The target is a 2'-5' RNA ligase family protein from Flavobacteriales, possibly one domain of it: MNQNTRRQLTLFLDKKYTSEIEKIRKKYNPEQFRIIPSHVTLCREDEIENMPRVLENLKALALKAITVNLGEIVRFSNDKGVLIAAGENNSEYHHLREKILENTGATKRLAAPHITLMHPRNSSCTTEIFEEILKTDVPKAIVFEKISIIEQIGNGKWNVVGEYGI
The binder is a 90-residue minibinder, and this is the first parent sequence: SEEQVEQLREALEELKEKVKTKAQRKQFYAGLYSLYQSLKARGRPDLYNALLIMVAVFEDDDDFDFEDFDDDDFDFDDDFDVESILSLVQ

Backbone model:
């Protein structure tokens, strides 16, 4: 049995933003809903391999909060998946990523903040489902004050193993 | 233009389908970073905003359970040519 451990940095949505998003995820992607709450991924596992340096950078943050701007709801992966894509003007998200990854040796990569509503691994959108999702009033901007370090062993739940203020 | 966005999408989707290993994935996203910086320098928000949407799509499509093949001699940089992509969408 392979016991792969994956770690990511993520931004969990505050409860005041989650109502409509979690209704969608619970109804149309219940398997993913059960393993991780709605979130915006900040750094993926291949970016944070130098965890000691990442932790130093996290402890040095003093930004207080960032706002992530969200845009279109789009389908992907042969129209099976659904995500809320980045809106315009997400320099705060990119700056936060730069501060966290400073001097870590990670290869620079383009990232865009987004929220996945239906993951194609364990759900399949239809035209009818997509039309219902488009009627939902989802947030256009979300404020984040904390970064969570999350860990998954195997295919289980993602567990919070650390939290830092921005 | 909308046509140039479609050309960009098609080119990047073809390149993404060639990504088979963890090392190739790192190089693909590094290439996207370089492309984004070039599009910003050229003042093309129509293209770099579309690229940001495509990145979100590619990241959600990714399967992080890559097999670790000894396929490191495939240099993705030879296949990801920013200048060739830029010439498609001038």
Every structure and outcome described here is a model's prediction; none has been measured in the laboratory.

Trial 1 makes two mutations on the binder's helix 2, Y29W and L32R. In the parent sequence, Y29 lies against the target's R109 and L32 against the target's L110. Y29W/L32R appears to impair binding to the target severely in the prediction, so the parent sequence stays. The model finds no convincing placement for the variant, which leaves no new contacts to read. R32 probably brings an unwelcome charge to a greasy spot, though W29 could also contribute.

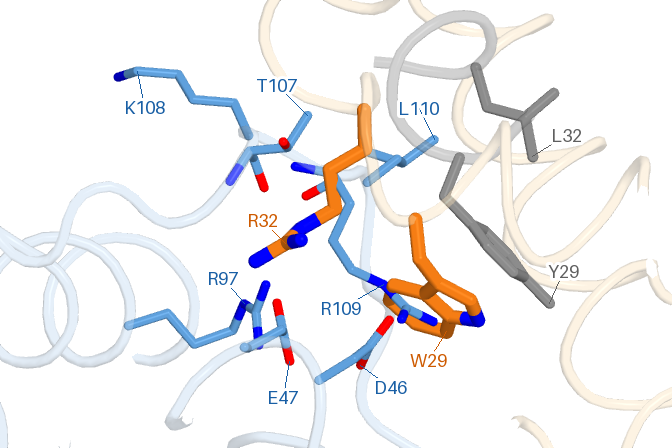
Y29W and L32R laid onto the parent's pose, with the old side chains in gray, the new ones in orange and target residues including R109 and L110 in blue. In every panel, a dashed line is a polar contact in that particular model; a bond that most other predictions lack is treated as absent in the text.

Trial 2 joins K22N and Y29D, both on helix 2. The binder's K22 forms a salt bridge with the target's E49, while Y29 rests on R109. Here's my read on K22N/Y29D: probably no real difference in predicted affinity, and the parent sequence is kept. N22 makes no lasting contact. D29 still touches R109 but sits close to the target's D46, which is also negative. The K22 salt bridge may simply contribute little overall.

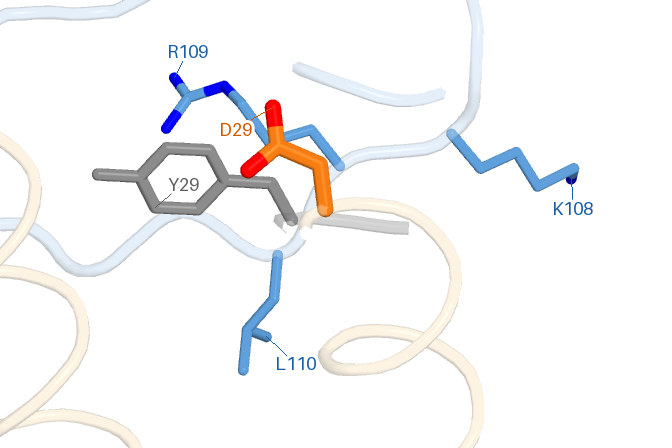
Y29D beside the target's K108, R109 and L110.

Trial 3 combines L32K, Y33V, E59D and F64L. L32 packs against the target's L110, and Y33 covers K108, R109 and L110. On helix 3, E59 forms salt bridges with the target's R44 and R109; F64, in a loop, only grazes R6. With L32K/Y33V/E59D/F64L, the binder may well bind the target far less avidly, according to the model, and the parent sequence remains. Again no clear pose emerges. K32 may be poorly suited to the greasy L110, but four mutations together can't be untangled.

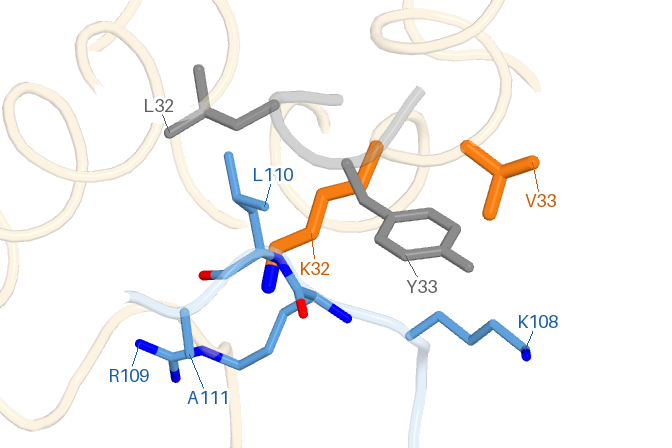
L32K and Y33V laid onto the parent's pose, near the target's K108, R109, L110 and A111.

Trial 4 pairs Y33I with E59D, at two positions also changed in trial 3. The starting contacts are the same: Y33 on K108, R109 and L110, and E59 bridging to R44 and R109. The predicted binding call for Y33I/E59D against the target is a gain, and the variant becomes the parent sequence. I33 keeps all three target neighbors. D59 keeps its salt bridge with R109, while its backbone now hydrogen-bonds to R44. The whole pose shifts, and Y29 gains a hydrogen bond to R109 as K22 and K26 lose their salt bridges with E49. Isoleucine's greasy side chain plausibly suits L110, but the two mutations' shares are unknown.

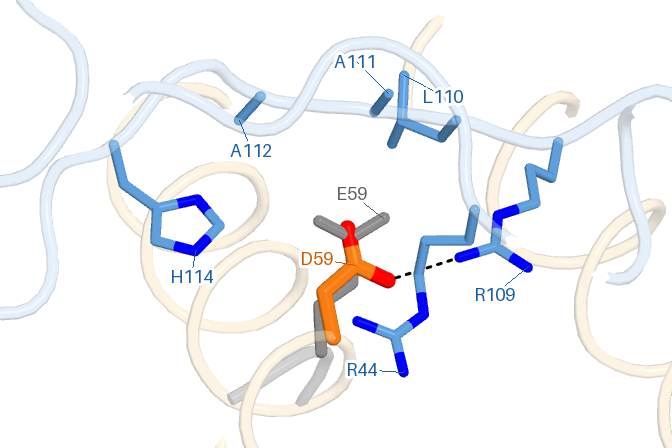
E59D with nearby target residues, including R44, R109 and H114.

Trial 5 introduces R25Q, N49D, L51N and D65N. In the new parent sequence, the binder's R25 pairs with the target's D46, N49 hydrogen-bonds to E88, L51 packs on L110, and D65 pairs with R44. According to the prediction, R25Q/N49D/L51N/D65N makes the binder far worse at holding the target, so it is not carried forward. The model can't place it reliably. One possible factor is D49, which would bring a negative charge toward the target's E88.

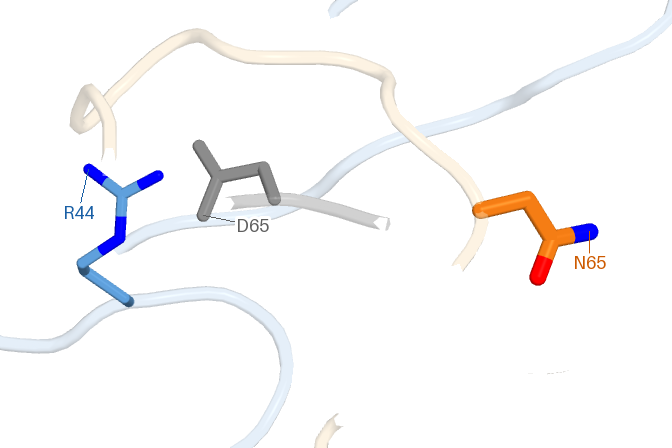
D65N laid onto the parent's pose, near the target's R44.

Trial 6 brings together V57Q, D60E, D61M and D81L. On helix 3, V57 packs on the target's F76, and D60 touches F76 and H114, with hydrogen bonds to H114 and T116. D61 and D81 have no lasting target contact. Variant V57Q/D60E/D61M/D81L on the binder; predicted affinity increased relative to the parent sequence, which it now replaces. Q57 reaches S77 as well, its side chain hydrogen-bonding to that residue's backbone. E60 keeps its bonds to H114 and T116 and adds one to H119. M61 packs on P120, whereas L81 still touches nothing. The longer side chains at 57 and 60 may explain the added contacts, though not each mutation's share of the gain.

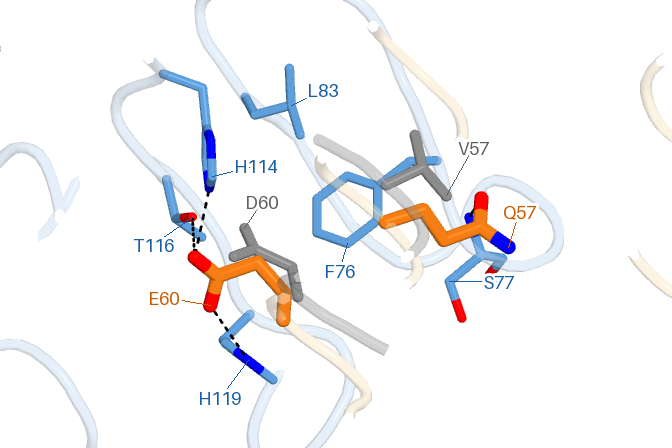
V57Q and D60E near the target's F76, S77, H114, T116 and H119.

Trial 7 tests K26S, Y29E, Q57V and M61W. In the parent sequence, K26 rests on the target's T107, Y29 packs on and hydrogen-bonds to R109, Q57 engages F76 and S77, and M61 meets P120. K26S/Y29E/Q57V/M61W appears to impair binding to the target in the model, and the parent sequence stands. S26 only grazes T107, E29 keeps its packing on R109 but not the hydrogen bond, V57 loses S77, and W61 finds no lasting contact. Valine can't replace glutamine's side-chain hydrogen bond, which may be part of the loss.

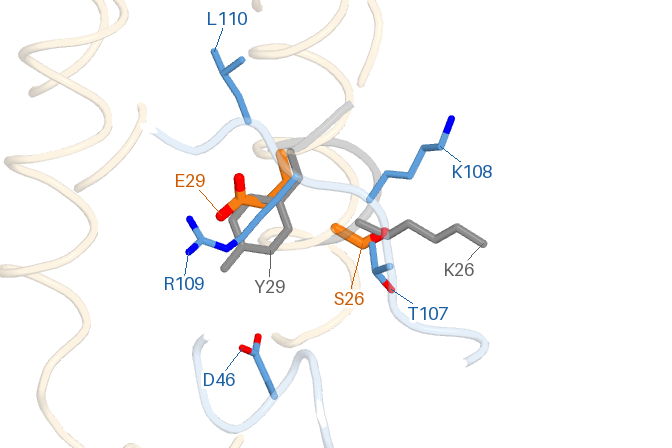
K26S and Y29E near target residues including T107 and R109.

Trial 8 combines L32N with F66L. L32 now only brushes the target's L110, and F66, in a loop, has no lasting target contact. Here's my read on L32N/F66L: probably a large loss in predicted affinity, with the parent sequence unchanged. No dependable pose appears, and the parent's contacts don't explain so big a drop. Putting a polar side chain at 32 may disturb the binder's own packing, but F66L could matter too.

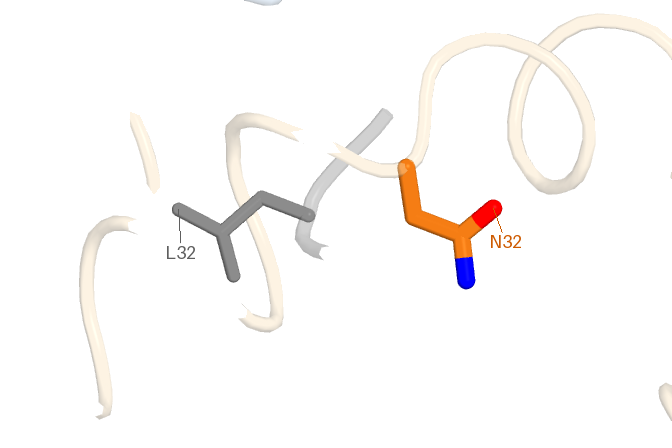
L32N, with no target residue close enough to be drawn.

Trial 9 carries K26R, A56E, Q57E and E60K. K26 rests on the target's T107, A56 on H114, and Q57 on F76 and S77. E60 hydrogen-bonds to H114, T116 and H119. With K26R/A56E/Q57E/E60K, the binder may well bind the target far less avidly, the model suggests, so the parent sequence is retained. Many contacts survive: R26 stays on T107, E57 keeps its partners, and E56 even gains a hydrogen bond to H114. K60 loses its side-chain bond to H119. Reversing the charge at 60 is a plausible cause, but not an isolated one.

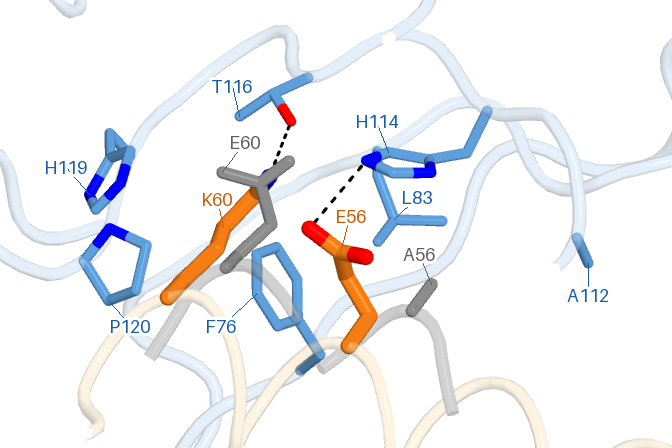
A56E and E60K near target residues including F76, H114, T116 and H119.

Trial 10 joins K26R and Y29D. K26 sits on the target's T107; Y29 packs on and hydrogen-bonds to R109. The predicted binding call for K26R/Y29D against the target is no change, and the parent sequence is kept. R26 still covers T107. D29 still packs on R109 without the hydrogen bond, and R25 loses its salt bridge with D46. Arginine preserves lysine's positive charge, which may help explain why the swap is tolerated.

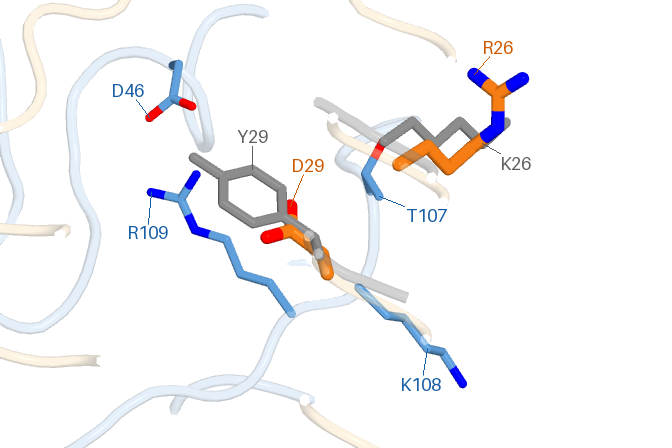
K26R and Y29D near the target's D46, T107, K108 and R109.

Trial 11 pairs L32N with D70E. L32 barely reaches the target's L110, and D70, in a loop, has no lasting contact. According to the prediction, L32N/D70E makes the binder far worse at holding the target; the parent sequence stays in place. N32 now packs on L110, and its side chain hydrogen-bonds to that residue's backbone. Yet the pose shifts, and R25, K26 and Q57 lose contacts with D46, T107 and S77. Asparagine's polarity may suit this position poorly despite the new bond.

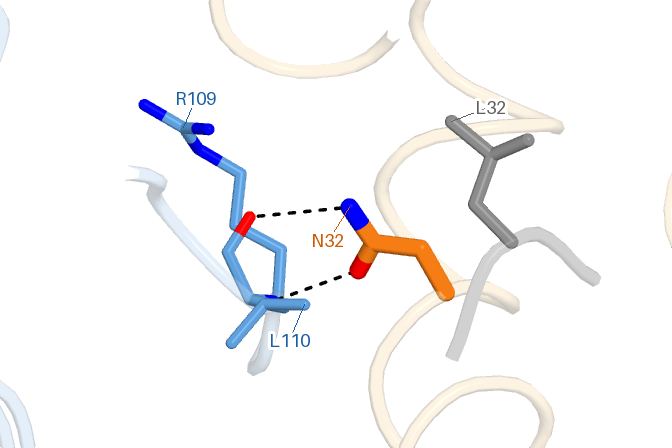
L32N near the target's R109 and L110.

Trial 12 applies R25M, Y36V, L51V and D62W. R25 pairs with the target's D46, Y36 and L51 pack on L110, and D62 pairs with R44 while lying near the like-charged E45. Variant R25M/Y36V/L51V/D62W on the binder; predicted affinity strongly decreased relative to the parent sequence, which remains. M25, V36 and V51 hold no lasting contacts, while W62 packs on R109. Valine is smaller than tyrosine or leucine, so L110 is probably left less well covered.

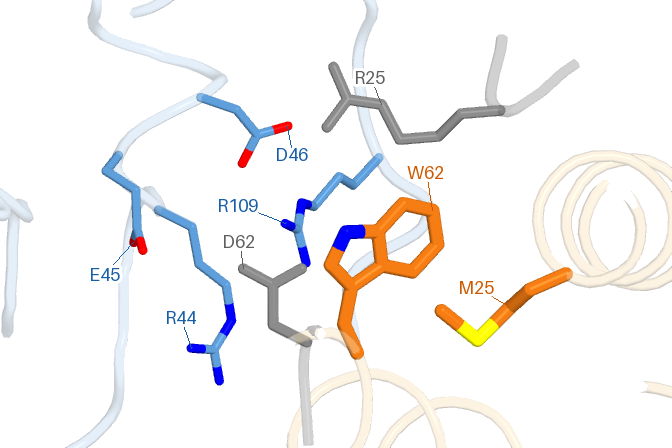
R25M and D62W near the target's R44, E45, D46 and R109.

Trial 13 combines N49K and F74D. N49 only skims the target's E88, and F74, in a loop, has no lasting contact. N49K/F74D appears to have no effect on predicted binding to the target, and the parent sequence is unchanged. K49 forms a salt bridge with E88; D74 touches nothing. The new pairing may be offset by the cost of stripping water from both charges.

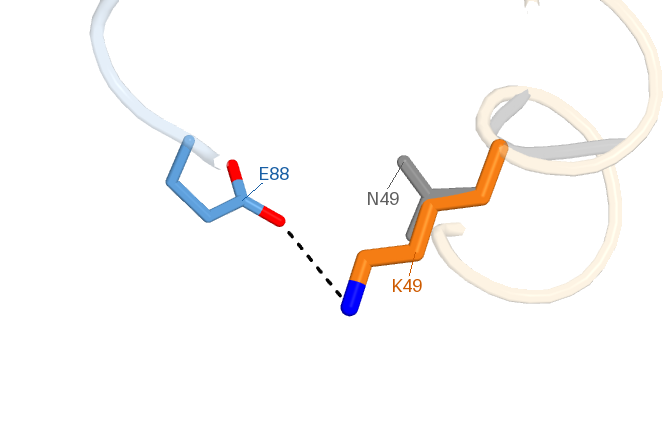
N49K beside the target's E88.

Trial 14 sets N49K alongside E17G. N49 again starts with a faint touch on the target's E88, and E17, on helix 1, has no lasting contact. Here's my read on E17G/N49K: probably no real difference in predicted affinity, so the parent sequence carries on. K49 pairs with E88 once more, G17 touches nothing, and D59 loses its salt bridge with R109. As in trial 13, the salt bridge at 49 seems to add little.

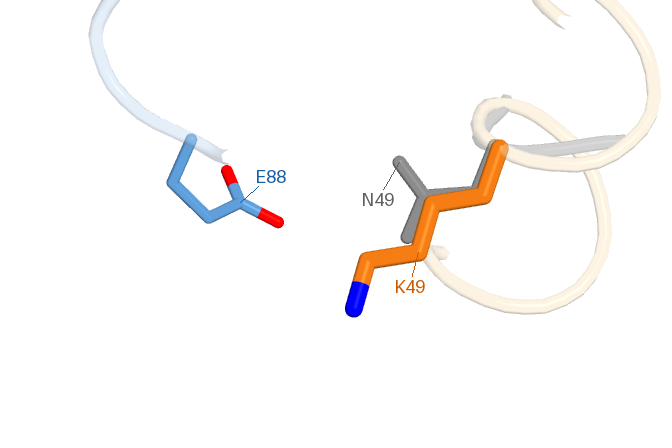
N49K beside the target's E88, here in the variant that also carries E17G.

Trial 15 makes Y36L and D62E. Y36 packs on the target's L110, and D62 pairs with R44 near E45. With Y36L/D62E, the binder may well bind the target far less avidly, by the model's estimate, and the parent sequence holds. L36 still packs on L110, while E62 pairs with R109 instead of R44. These contacts don't explain the size of the loss; the missing aromatic ring at 36 is one possibility.

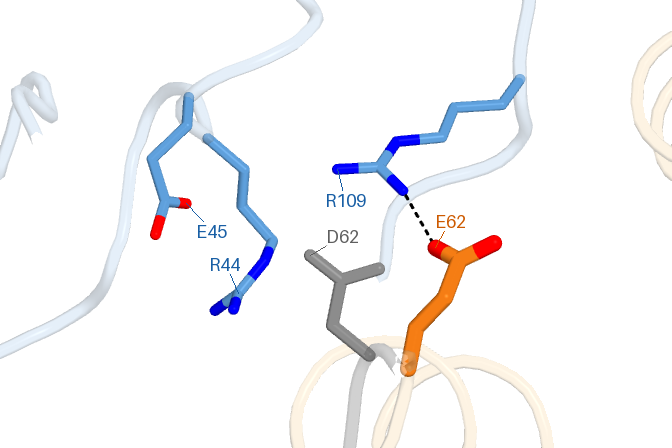
D62E near the target's R44, E45 and R109.

Trial 16 brings in K26W, I33T, E60D and M61I. K26 sits on the target's T107, I33 on K108, R109 and L110, and M61 on P120, while E60 engages F76, H114, T116 and H119. The predicted binding call for K26W/I33T/E60D/M61I against the target is a loss, and the parent sequence is kept. W26 and I61 hold their places. T33 swaps its packing for a side-chain hydrogen bond to L110's backbone, and D60 no longer packs on F76 or H119. Aspartate's shorter reach probably contributes.

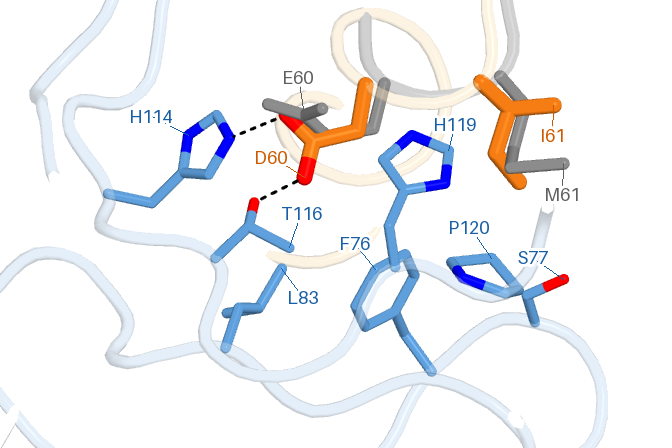
E60D and M61I near target residues including F76, H114, H119 and P120.

Trial 17 joins Y36W and V55T. Y36 packs on the target's L110, and V55 on L110 and A111. According to the prediction, Y36W/V55T makes the binder worse at holding the target, so the parent sequence stays. W36 still packs on L110, but T55 loses A111. Threonine is more polar than valine, which may weaken this greasy contact, though W36 could share the blame.

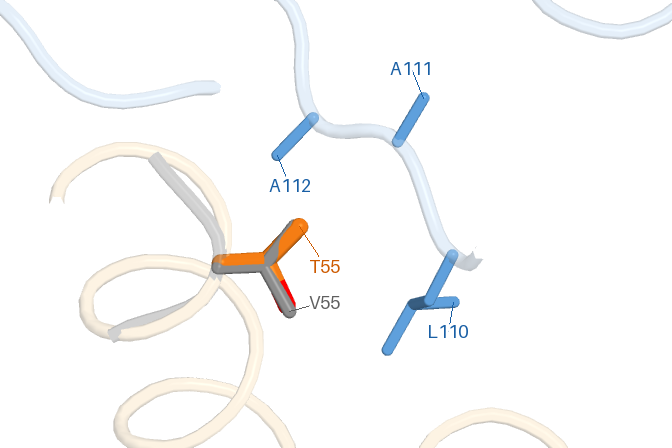
V55T near the target's L110, A111 and A112.

Trial 18 combines R25L, L52M, I53K and E60L. R25 pairs with the target's D46, L52 packs on L110 and A112, I53 packs on V74 and A85, and E60 hydrogen-bonds to H114, T116 and H119. Variant R25L/L52M/I53K/E60L on the binder; predicted affinity strongly decreased relative to the parent sequence, which is retained. The model gives no trustworthy pose. K53 would put a charge against greasy V74 and A85, and L60 can't form E60's side-chain hydrogen bonds; either may contribute.

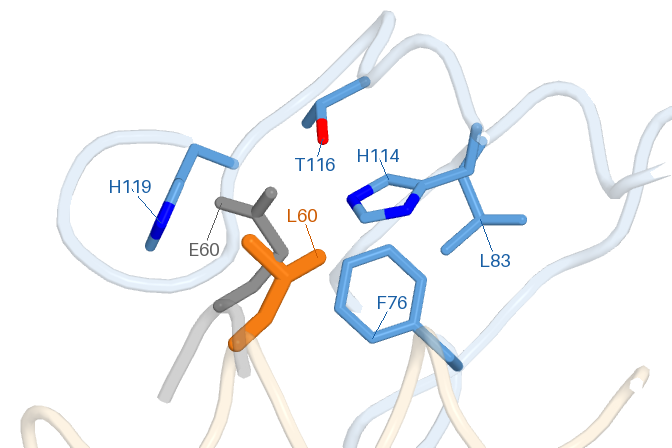
E60L near the target's F76, L83, H114, T116 and H119.

The overall best is therefore the variant from trial 6, which carries Y33I, E59D, V57Q, D60E, D61M and D81L and is predicted to bind far better than the starting design: SEEQVEQLREALEELKEKVKTKAQRKQFYAGLISLYQSLKARGRPDLYNALLIMVAQFDEMDDFDFEDFDDDDFDFDDDFLVESILSLVQ

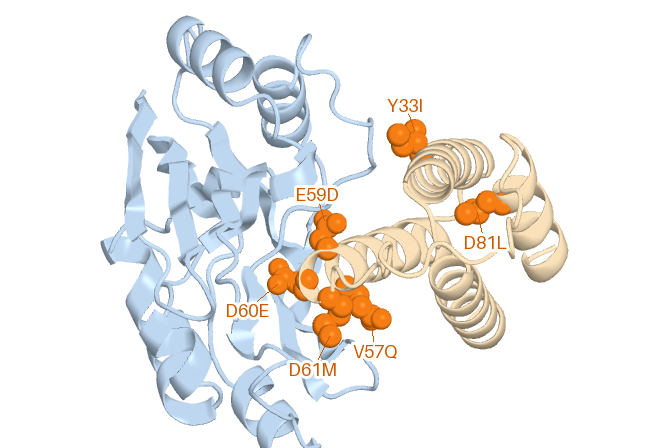
The whole final complex, with the target in pale blue, the binder in pale orange and the side chains that differ from the start shown as orange spheres.

The predictions favor a binder whose helices 2 and 3 cover the target's L110 with greasy and aromatic side chains: I33, Y36, L51, L52 and V55. Smaller or more polar replacements there appear only in losing variants, always with other mutations. Position 32 gives the most consistent warning: arginine, lysine and asparagine all accompany large predicted losses, so leucine is the safe choice, even though it barely touches the target.

Farther along helix 3, I53 suits the greasy V74 and A85. Position 60 favors glutamate, which can hydrogen-bond to H114, T116 and H119; lysine, leucine and a return to aspartate all come with losses. Q57 adds a hydrogen bond to S77, and M61 packs on P120, but neither is proven alone. Acids at 59 and 62 suit the target's arginines, R44 and R109.

Elsewhere there is more freedom. K26R and Y29D together change little, and a lysine at 49 gains a salt bridge with E88 without a predicted benefit. R25 is best left alone, since every replacement falls in a much weaker variant, though none is tested by itself. The main things to avoid are charged or polar side chains in the greasy center, and counting a new contact as a gain in affinity.